Biochemist: The target is an amidoligase family protein from Ruminococcus, possibly a single domain: MSSNFDGIKTRKYGIEIEMTGLTRSQAAKAMANVLDGRVEHEGGSYDKYVVTDAKNRKWAVVYDGSINCYNSNGDRASKSYSVEMNSPVLEYEDIPLLQEVVRALRRAGGVTGPRYCAG

The starting nanobody is: QVQLQESGGGLVQAGGSLRLSCAASGSTISNSDAGWYRQAPGKQRELVAHSLPNGDTDYADSVKGRFTISRDNAKNTVYLQMNSLKPEDTAVYYCNAFLQTSTGRFGEYWGQGTQVTVSS

In silico complex, binder last:
Amino acid sequence: MSSNFDGIKTRKYGIEIEMTGLTRSQAAKAMANVLDGRVEHEGGSYDKYVVTDAKNRKWAVVYDGSINCYNSNGDRASKSYSVEMNSPVLEYEDIPLLQEVVRALRRAGGVTGPRYCAG
Amino acid sequence: QVQLQESGGGLVQAGGSLRLSCAASGSTISNSDAGWYRQAPGKQRELVAHSLPNGDTDYADSVKGRFTISRDNAKNTVYLQMNSLKPEDTAVYYCNAFLQTSTGRFGEYWGQGTQVTVSS
């Protein structure tokens, strides 16, 4: 008899987090501190930033048109405050790191919730 | 040591102008998010103007059309030009920037603040 309990620990995953309250540049820099990462601004139609972490995985920060943008005052703001973070493929052991990344984004001003995201 | 040093505050009559300066040392201001915040007595600190690395700017609704943020990367300085000042603009103004330290990490830095007082 074997348990499939350990199957959860071997699954890979990725996450997307939509937020506002800070800019894409600010988000990428906050993440880089936690990830010991290097920030590159690739640009393009989504104004993409990439943070390369210590395992050479790429975390992305992009524009998302569905986000209702607010600045740090909580006032309506430009699309520069549209922030969608896309993680690389992660493993179970990465959960503490992912939690640190999310906390860093929130400390830097990131806010989430139904009123900020249409979808 | 990364530091932000503000200057240019003072007393001015309504309708007047001031220019605030924020000089960065120990790191470069280019490619940084930089901005000005203010705090009036009894109020929370609020964003006044934000300058992004790509040249985009953002302003509080109450100052749009009157205040202009700019930067001079050669002088490592961020400016806030404040025109058509109102008594409601009276506050301590703080410079803020996300600057890269010598270790490569990014830190949020604040100046000590400069008082702007607009008399009616």

Structural biologist: All structures and binding effects here are computed, and would take experiments to confirm.

Biochemist: Numbering each chain sequentially, the first variant is p.Tyr59Lys/p.Glu108His, in the binder's CDR2 and CDR3. Neither original residue has a steady target contact. What happens?

Structural biologist: The modelled interaction gets stronger, and this becomes the baseline. His108 packs against target Ala108 and hydrogen-bonds to its backbone, while Lys59 makes no lasting contact. The pose shifts, bringing binder Phe98 onto Ala108 too, but costing framework contacts with the target's Asn71–Asn73 loop. The histidine may help, though the pairing leaves credit uncertain.

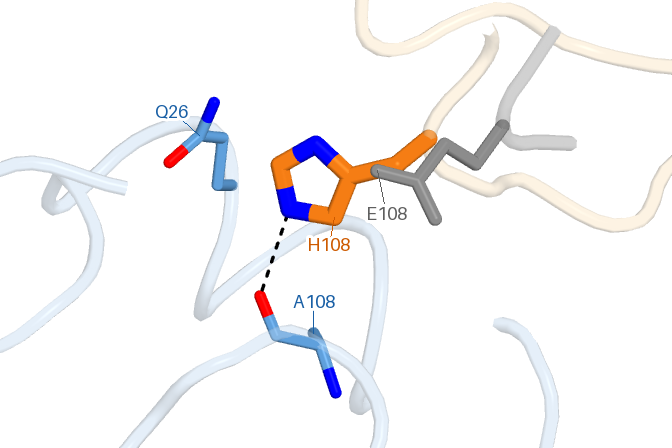
Position 108 in p.Glu108His, with the old side chain gray, the new one orange, and target Gln26 and Ala108 blue. Only one of the repeated predictions is pictured each time, with dashes for its possible hydrogen bonds; the discussion ignores those that don't recur across predictions.

Biochemist: What about p.Asp33Gln/p.His108Asn? Besides changing that histidine, it replaces CDR1's Asp33, which hydrogen-bonds to target Thr23 and Ser25 and packs against Thr23 and Gln26.

Structural biologist: Binding is predicted to weaken greatly, and no reliable pose emerges. Serine and threonine hydroxyls are good partners for a carboxylate, so a longer, neutral amide may fit poorly, but either mutation could be responsible.

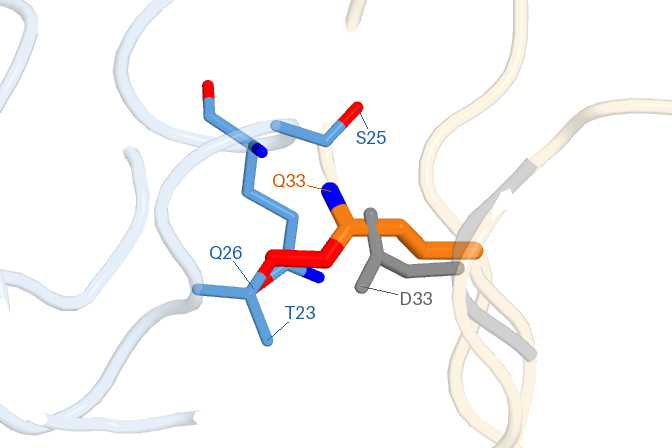
The p.Asp33Gln site with target Thr23, Ser25 and Gln26.

Biochemist: And p.Asp33Thr/p.Gly104Ala? The same aspartate changes, along with a CDR3 glycine that grazes target Asn33.

Structural biologist: The modelled interaction gets much weaker. Ala104 still only grazes Asn33. Thr33 keeps the packing on target Gln26 but loses the hydrogen bonds to Thr23 and Ser25, a plausible cause, although losing glycine's flexibility could also matter.

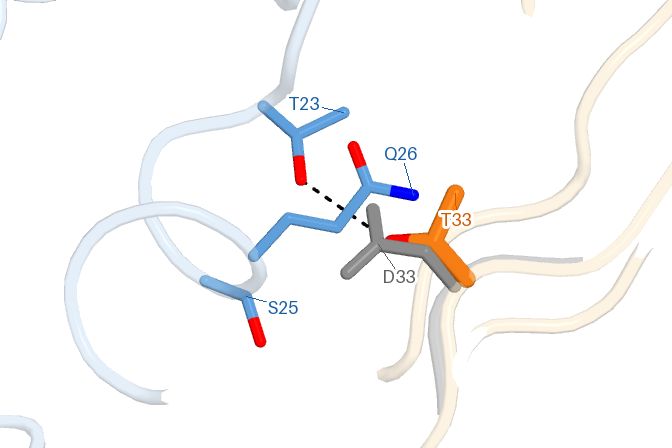
Target Thr23, Ser25 and Gln26 around p.Asp33Thr.

Biochemist: In p.Lys59Tyr/p.His108Asp, the binder's noncontacting lysine reverts, and the histidine against target Ala108 becomes acidic. How does that compare?

Structural biologist: Predicted binding is about the same, so the baseline stays. Asp108 has no steady contact, and Tyr59 brushes target Asn71. The pose shifts: binder Phe98 leaves Ala108, while binder Leu47 regains target Asn71 and Asn73. These exchanges may cancel, suggesting the histidine is not indispensable.

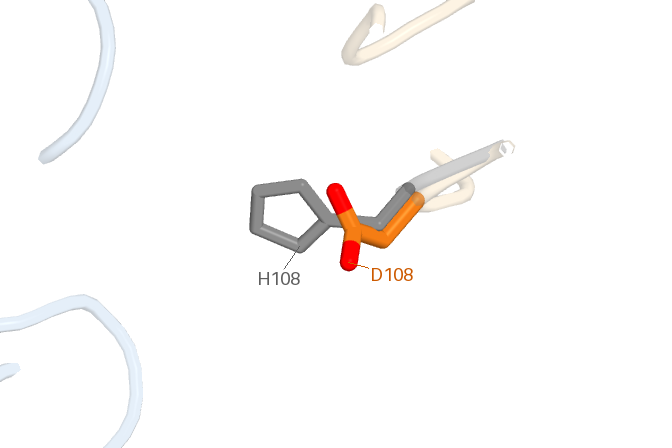
The p.His108Asp site, with the old binder laid onto the new pose and no target residue close enough to draw.

Biochemist: Next is p.Phe106Ile. This CDR3 phenylalanine packs on target Lys29 and makes a backbone hydrogen bond with target Asn33.

Structural biologist: A large weakening of binding is predicted, with no dependable placement of the nanobody. Isoleucine is still hydrophobic, so shape probably matters: a flat ring can lie along lysine's methylene chain in a way a short, branched side chain may not.

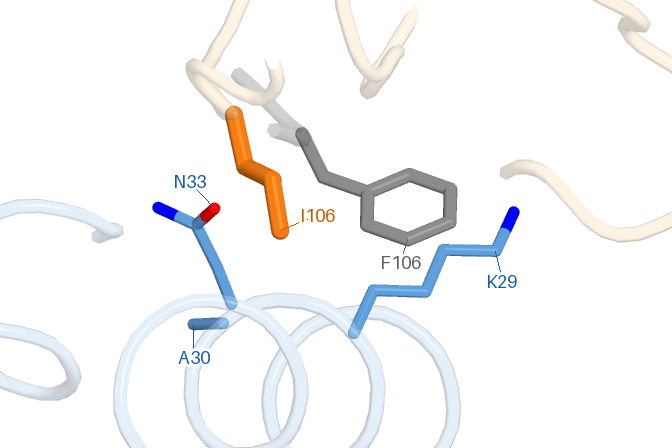
The p.Phe106Ile mutation beside target Lys29, Ala30 and Asn33.

Biochemist: What does p.Phe106Asp do, swapping that ring beside target Lys29 for a negative charge?

Structural biologist: It is predicted to weaken binding severely, and the pose is again uncertain. Aspartate could pair with lysine in principle, but that apparently cannot replace the ring's packing.

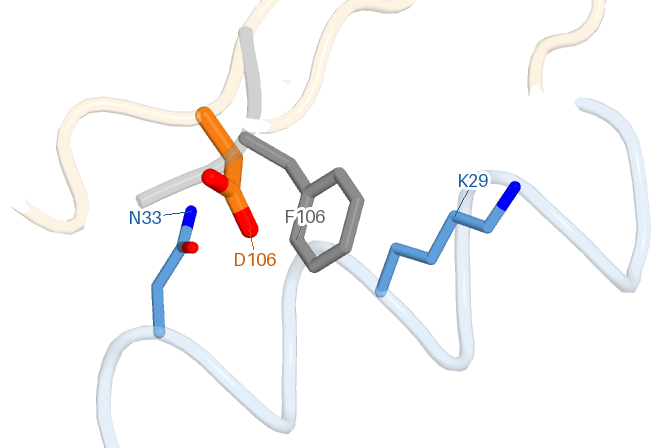
The p.Phe106Asp variant laid onto the earlier pose, with target Lys29 and Asn33.

Biochemist: Then p.Asp56Gly, at a CDR2 position with no steady target contact in the baseline?

Structural biologist: This is predicted to strengthen binding, and Gly56 is carried forward. The glycine makes no steady contact either, so contacts don't explain the gain. Perhaps the loop benefits from more backbone freedom or less negative charge.

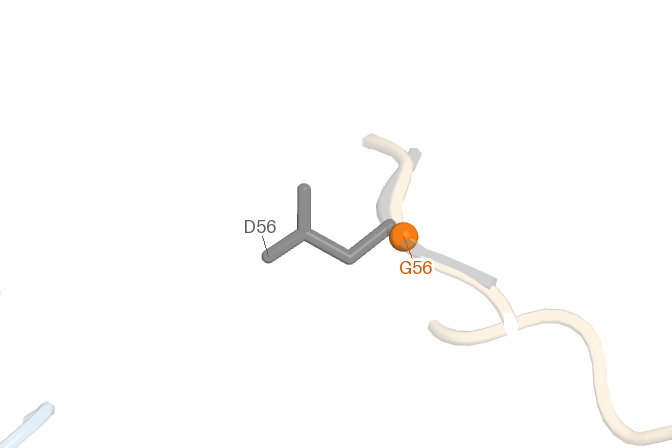
The p.Asp56Gly site, with no target residue near enough to draw.

Biochemist: Consider p.Asp33Tyr/p.Phe98Val. Binder Asp33 bonds to target Thr23 and Ser25, and CDR3's Phe98 packs against target Gln26, Lys29 and Ala108.

Structural biologist: The modelled interaction becomes far weaker, leaving no trustworthy pose. Tyrosine may crowd the aspartate's polar site, while valine may be too small to span the phenylalanine's partners. The two effects cannot be separated.

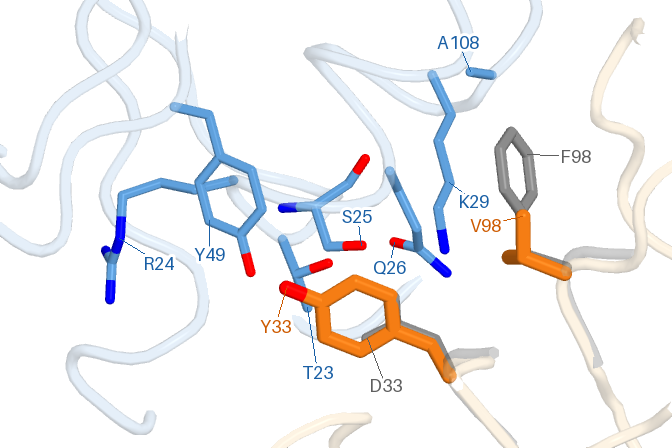
The p.Asp33Tyr/p.Phe98Val variant laid onto the earlier pose, with target residues including Thr23, Ser25, Gln26, Lys29 and Ala108.

Biochemist: How about p.Asn31Ser/p.Phe98Trp? That enlarges the same ring and changes CDR1's Asn31, which has a backbone hydrogen bond with target Lys29.

Structural biologist: Predicted binding weakens sharply. Ser31 keeps that bond, and Trp98 keeps the ring's contacts while adding target Ala30. Elsewhere binder Asp33 gains a salt bridge to Lys29, but binder His50 and Leu52 lose their packing on target Tyr81 and Ser80. The bulkier ring may disturb the wider fit, though the serine could contribute.

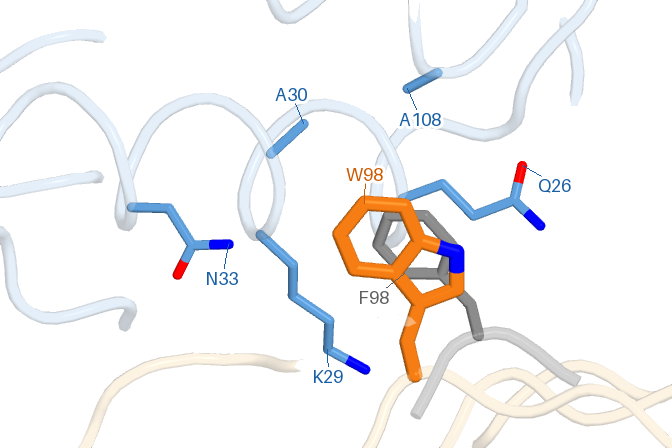
The p.Phe98Trp mutation among target Gln26, Lys29, Ala30, Asn33 and Ala108.

Biochemist: And p.Phe98Leu/p.Arg105Ser? Alongside that phenylalanine, it changes CDR3's Arg105, which packs on target Asn33 and hydrogen-bonds to its backbone.

Structural biologist: The modelled interaction gets weaker. Leu98 still meets target Gln26 and Lys29 but misses Ala108, and Ser105 hardly reaches Asn33. The pose shifts, with new polar contacts but less packing on target Tyr81. Both replacements are smaller, so lost reach is a reasonable explanation.

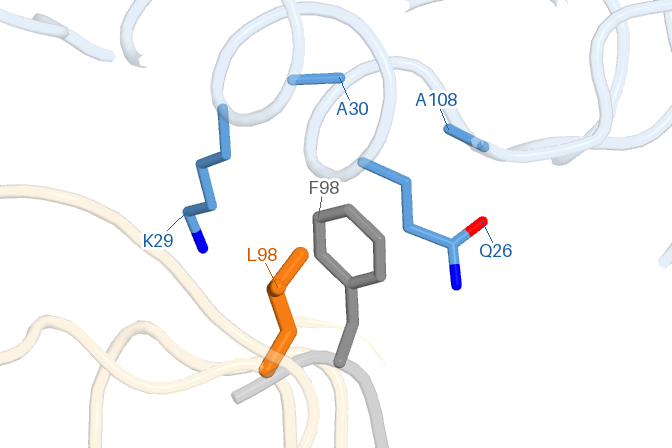
Target Gln26, Lys29, Ala30 and Ala108 around p.Phe98Leu.

Biochemist: Now p.Asn54Gln/p.His108Asp. CDR2's Asn54 only skims target His41, while binder His108 packs on and bonds to target Ala108.

Structural biologist: The pair is predicted to weaken binding. Gln54 packs on His41 and hydrogen-bonds to it, but Asp108 loses its hold on Ala108. Binder Leu47 and His50 also give up packing on target Tyr81 as framework contacts with the Asn71–Asn73 loop return. Asp108 was tolerated alongside Tyr59, so it cannot simply take the blame.

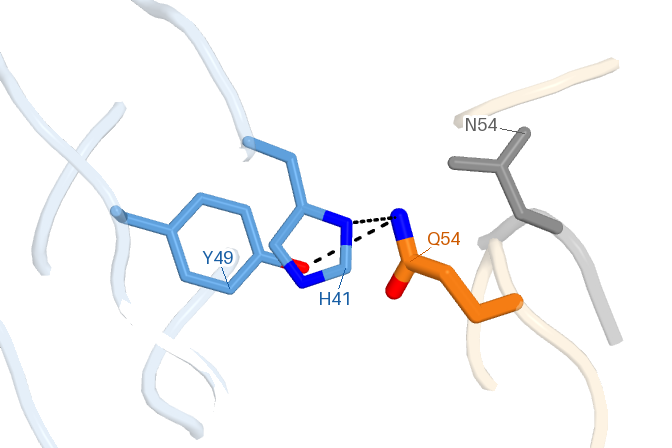
The p.Asn54Gln mutation with target His41 and Tyr49.

Biochemist: What of p.Asp58Leu/p.Gly107Glu? CDR2's Asp58 hydrogen-bonds to target Ser78 and Ser80 and packs on Ser78; CDR3's Gly107 has no steady contact.

Structural biologist: Here the modelled interaction gets stronger, and both mutations join the baseline. Leu58 packs on target Thr23 and Tyr81, with a backbone hydrogen bond to Tyr81, while Glu107 has no steady partner. In the shifted pose, binder Lys43 forms a salt bridge with target Asp75, and binder Asp33 forms one with target Lys29. Leucine plausibly suits the aromatic ring and threonine methyl, although its effect is not isolated.

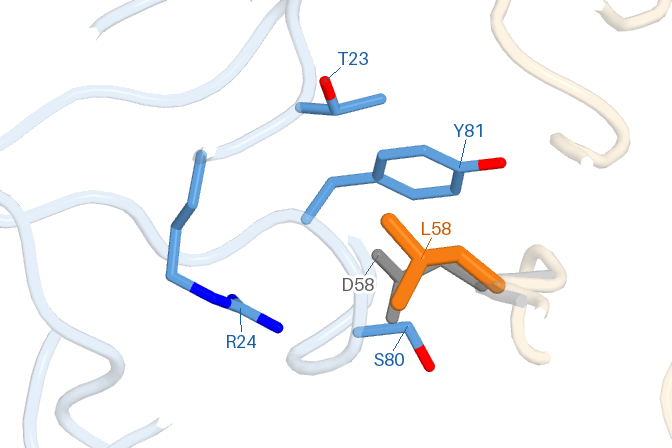
The p.Asp58Leu site, with the old binder laid onto the new pose beside target Thr23, Arg24, Ser80 and Tyr81.

Biochemist: Take p.Phe98Ser alone, replacing the ring against target Gln26, Lys29 and Ala108.

Structural biologist: Binding is expected to weaken drastically, and no convincing pose remains. This ties the loss to position 98 itself. A small polar side chain presumably leaves that helical surface uncovered.

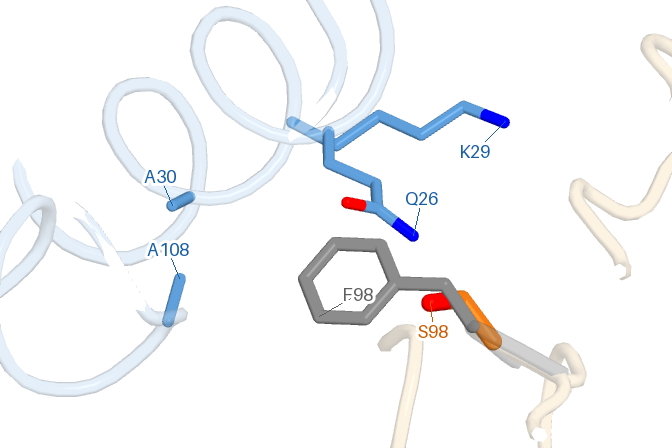
The p.Phe98Ser variant laid onto the earlier pose, with target Gln26, Lys29, Ala30 and Ala108.

Biochemist: And p.Asn54Trp? In the current baseline, binder Asn54 hydrogen-bonds to target His41.

Structural biologist: The modelled interaction is essentially unchanged, so Asn54 stays. Trp54 packs on His41 and hydrogen-bonds to target Tyr49 instead. There seems to be room for a large ring, but the new contacts may merely offset the lost bond.

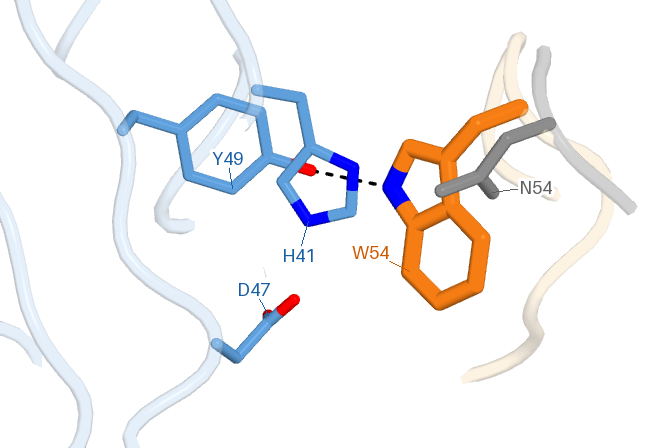
The p.Asn54Trp mutation near target His41, Asp47 and Tyr49.

Biochemist: What about p.Asp33Glu/p.Leu58Pro? Binder Asp33 engages target Thr23, Ser25, Gln26 and Lys29, and Leu58 lies against target Thr23 and Tyr81, with a backbone bond to the latter.

Structural biologist: They are predicted to weaken binding greatly. Glu33 keeps the salt bridge and the Ser25 and Gln26 contacts, but loses the Thr23 hydrogen bond. Pro58 retains only packing on Tyr81, and binder Lys43 loses target Asp75. Glutamate may be too long, and proline, lacking an amide hydrogen, may disrupt the backbone pairing. Either could account for it.

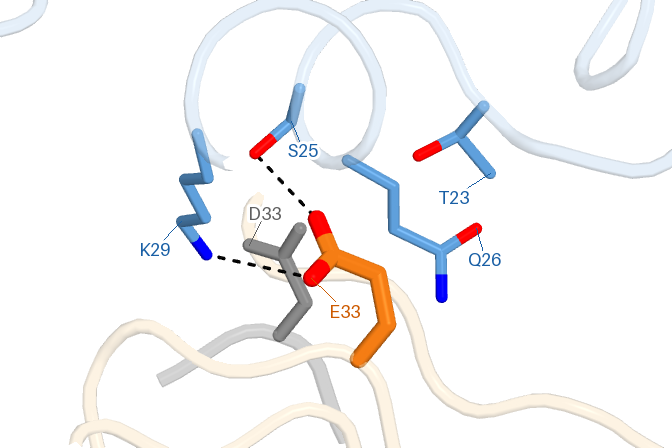
Target Thr23, Ser25, Gln26 and Lys29 around p.Asp33Glu.

Biochemist: How does p.Phe106Gln fare, at the binder ring that packs on target Lys29 and bonds through backbone to target Asn33?

Structural biologist: The modelled interaction gets far weaker, and the nanobody cannot be placed with confidence. As with isoleucine and aspartate, the likeliest reason is the missing aromatic face.

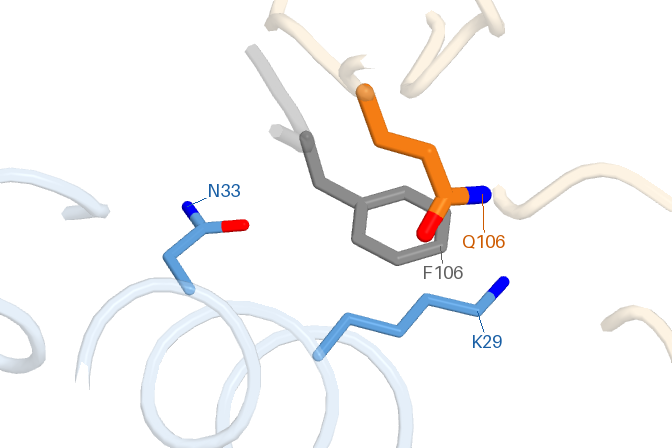
The p.Phe106Gln variant laid onto the earlier pose, with target Lys29 and Asn33.

Biochemist: And p.Asp33Leu/p.Leu52Pro? Binder Asp33 has its hydrogen bonds and salt bridge, while CDR2's Leu52 lightly touches target Thr23, Ser25 and Tyr49.

Structural biologist: Predicted binding becomes much weaker, with no credible pose. Leucine's side chain can make none of those polar interactions, and proline may also distort CDR2.

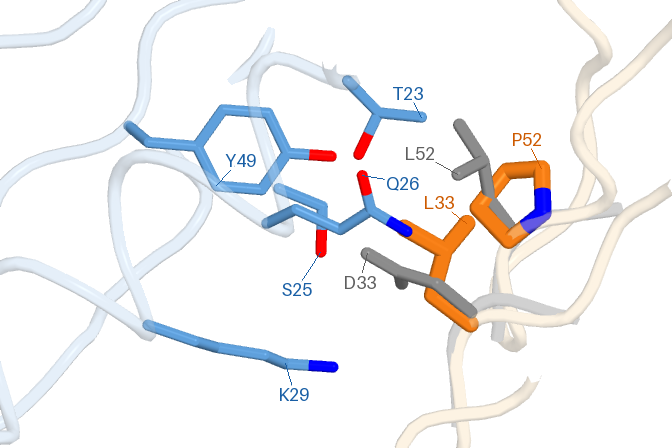
The p.Asp33Leu/p.Leu52Pro variant laid onto the earlier pose, with target Thr23, Ser25, Gln26, Lys29 and Tyr49.

Biochemist: Which design comes out best overall?

Structural biologist: The one carrying p.Asp56Gly/p.Asp58Leu/p.Tyr59Lys/p.Gly107Glu/p.Glu108His. Its interface is confidently modelled, and it is predicted to bind far more strongly than the start. Its sequence is: QVQLQESGGGLVQAGGSLRLSCAASGSTISNSDAGWYRQAPGKQRELVAHSLPNGGTLKADSVKGRFTISRDNAKNTVYLQMNSLKPEDTAVYYCNAFLQTSTGRFEHYWGQGTQVTVSS

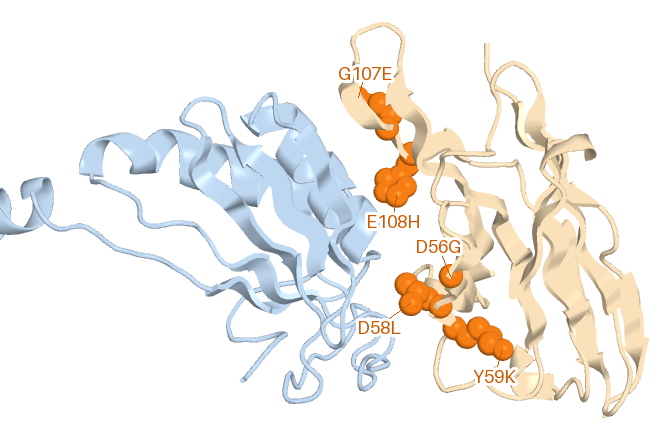
The final complex, with the target pale blue, the binder pale orange, and side chains differing from the start as orange spheres.

Biochemist: So what does this target want from a binder?

Structural biologist: The predictions favor phenylalanines at binder positions 98 and 106, covering the target helix around Gln26 and Lys29. They also favor a short acidic side chain at 33, meeting target Thr23, Ser25 and Lys29, although every replacement there came with another mutation.

Target Tyr81 provides a second packing site, where the best design uses Leu47, His50 and the hydrophobic Leu58, supported by framework contacts with the surrounding loop, including binder Lys43 with target Asp75. Glycine is favored over aspartate at binder position 56. His108 is useful at most in context, and position 54 accepts tryptophan without gain.

The predictions argue against replacing Asp33 or either phenylalanine, even with similar residues, and more tentatively against prolines at 52 and 58. They also caution against adding local contacts at the expense of packing on target Tyr81.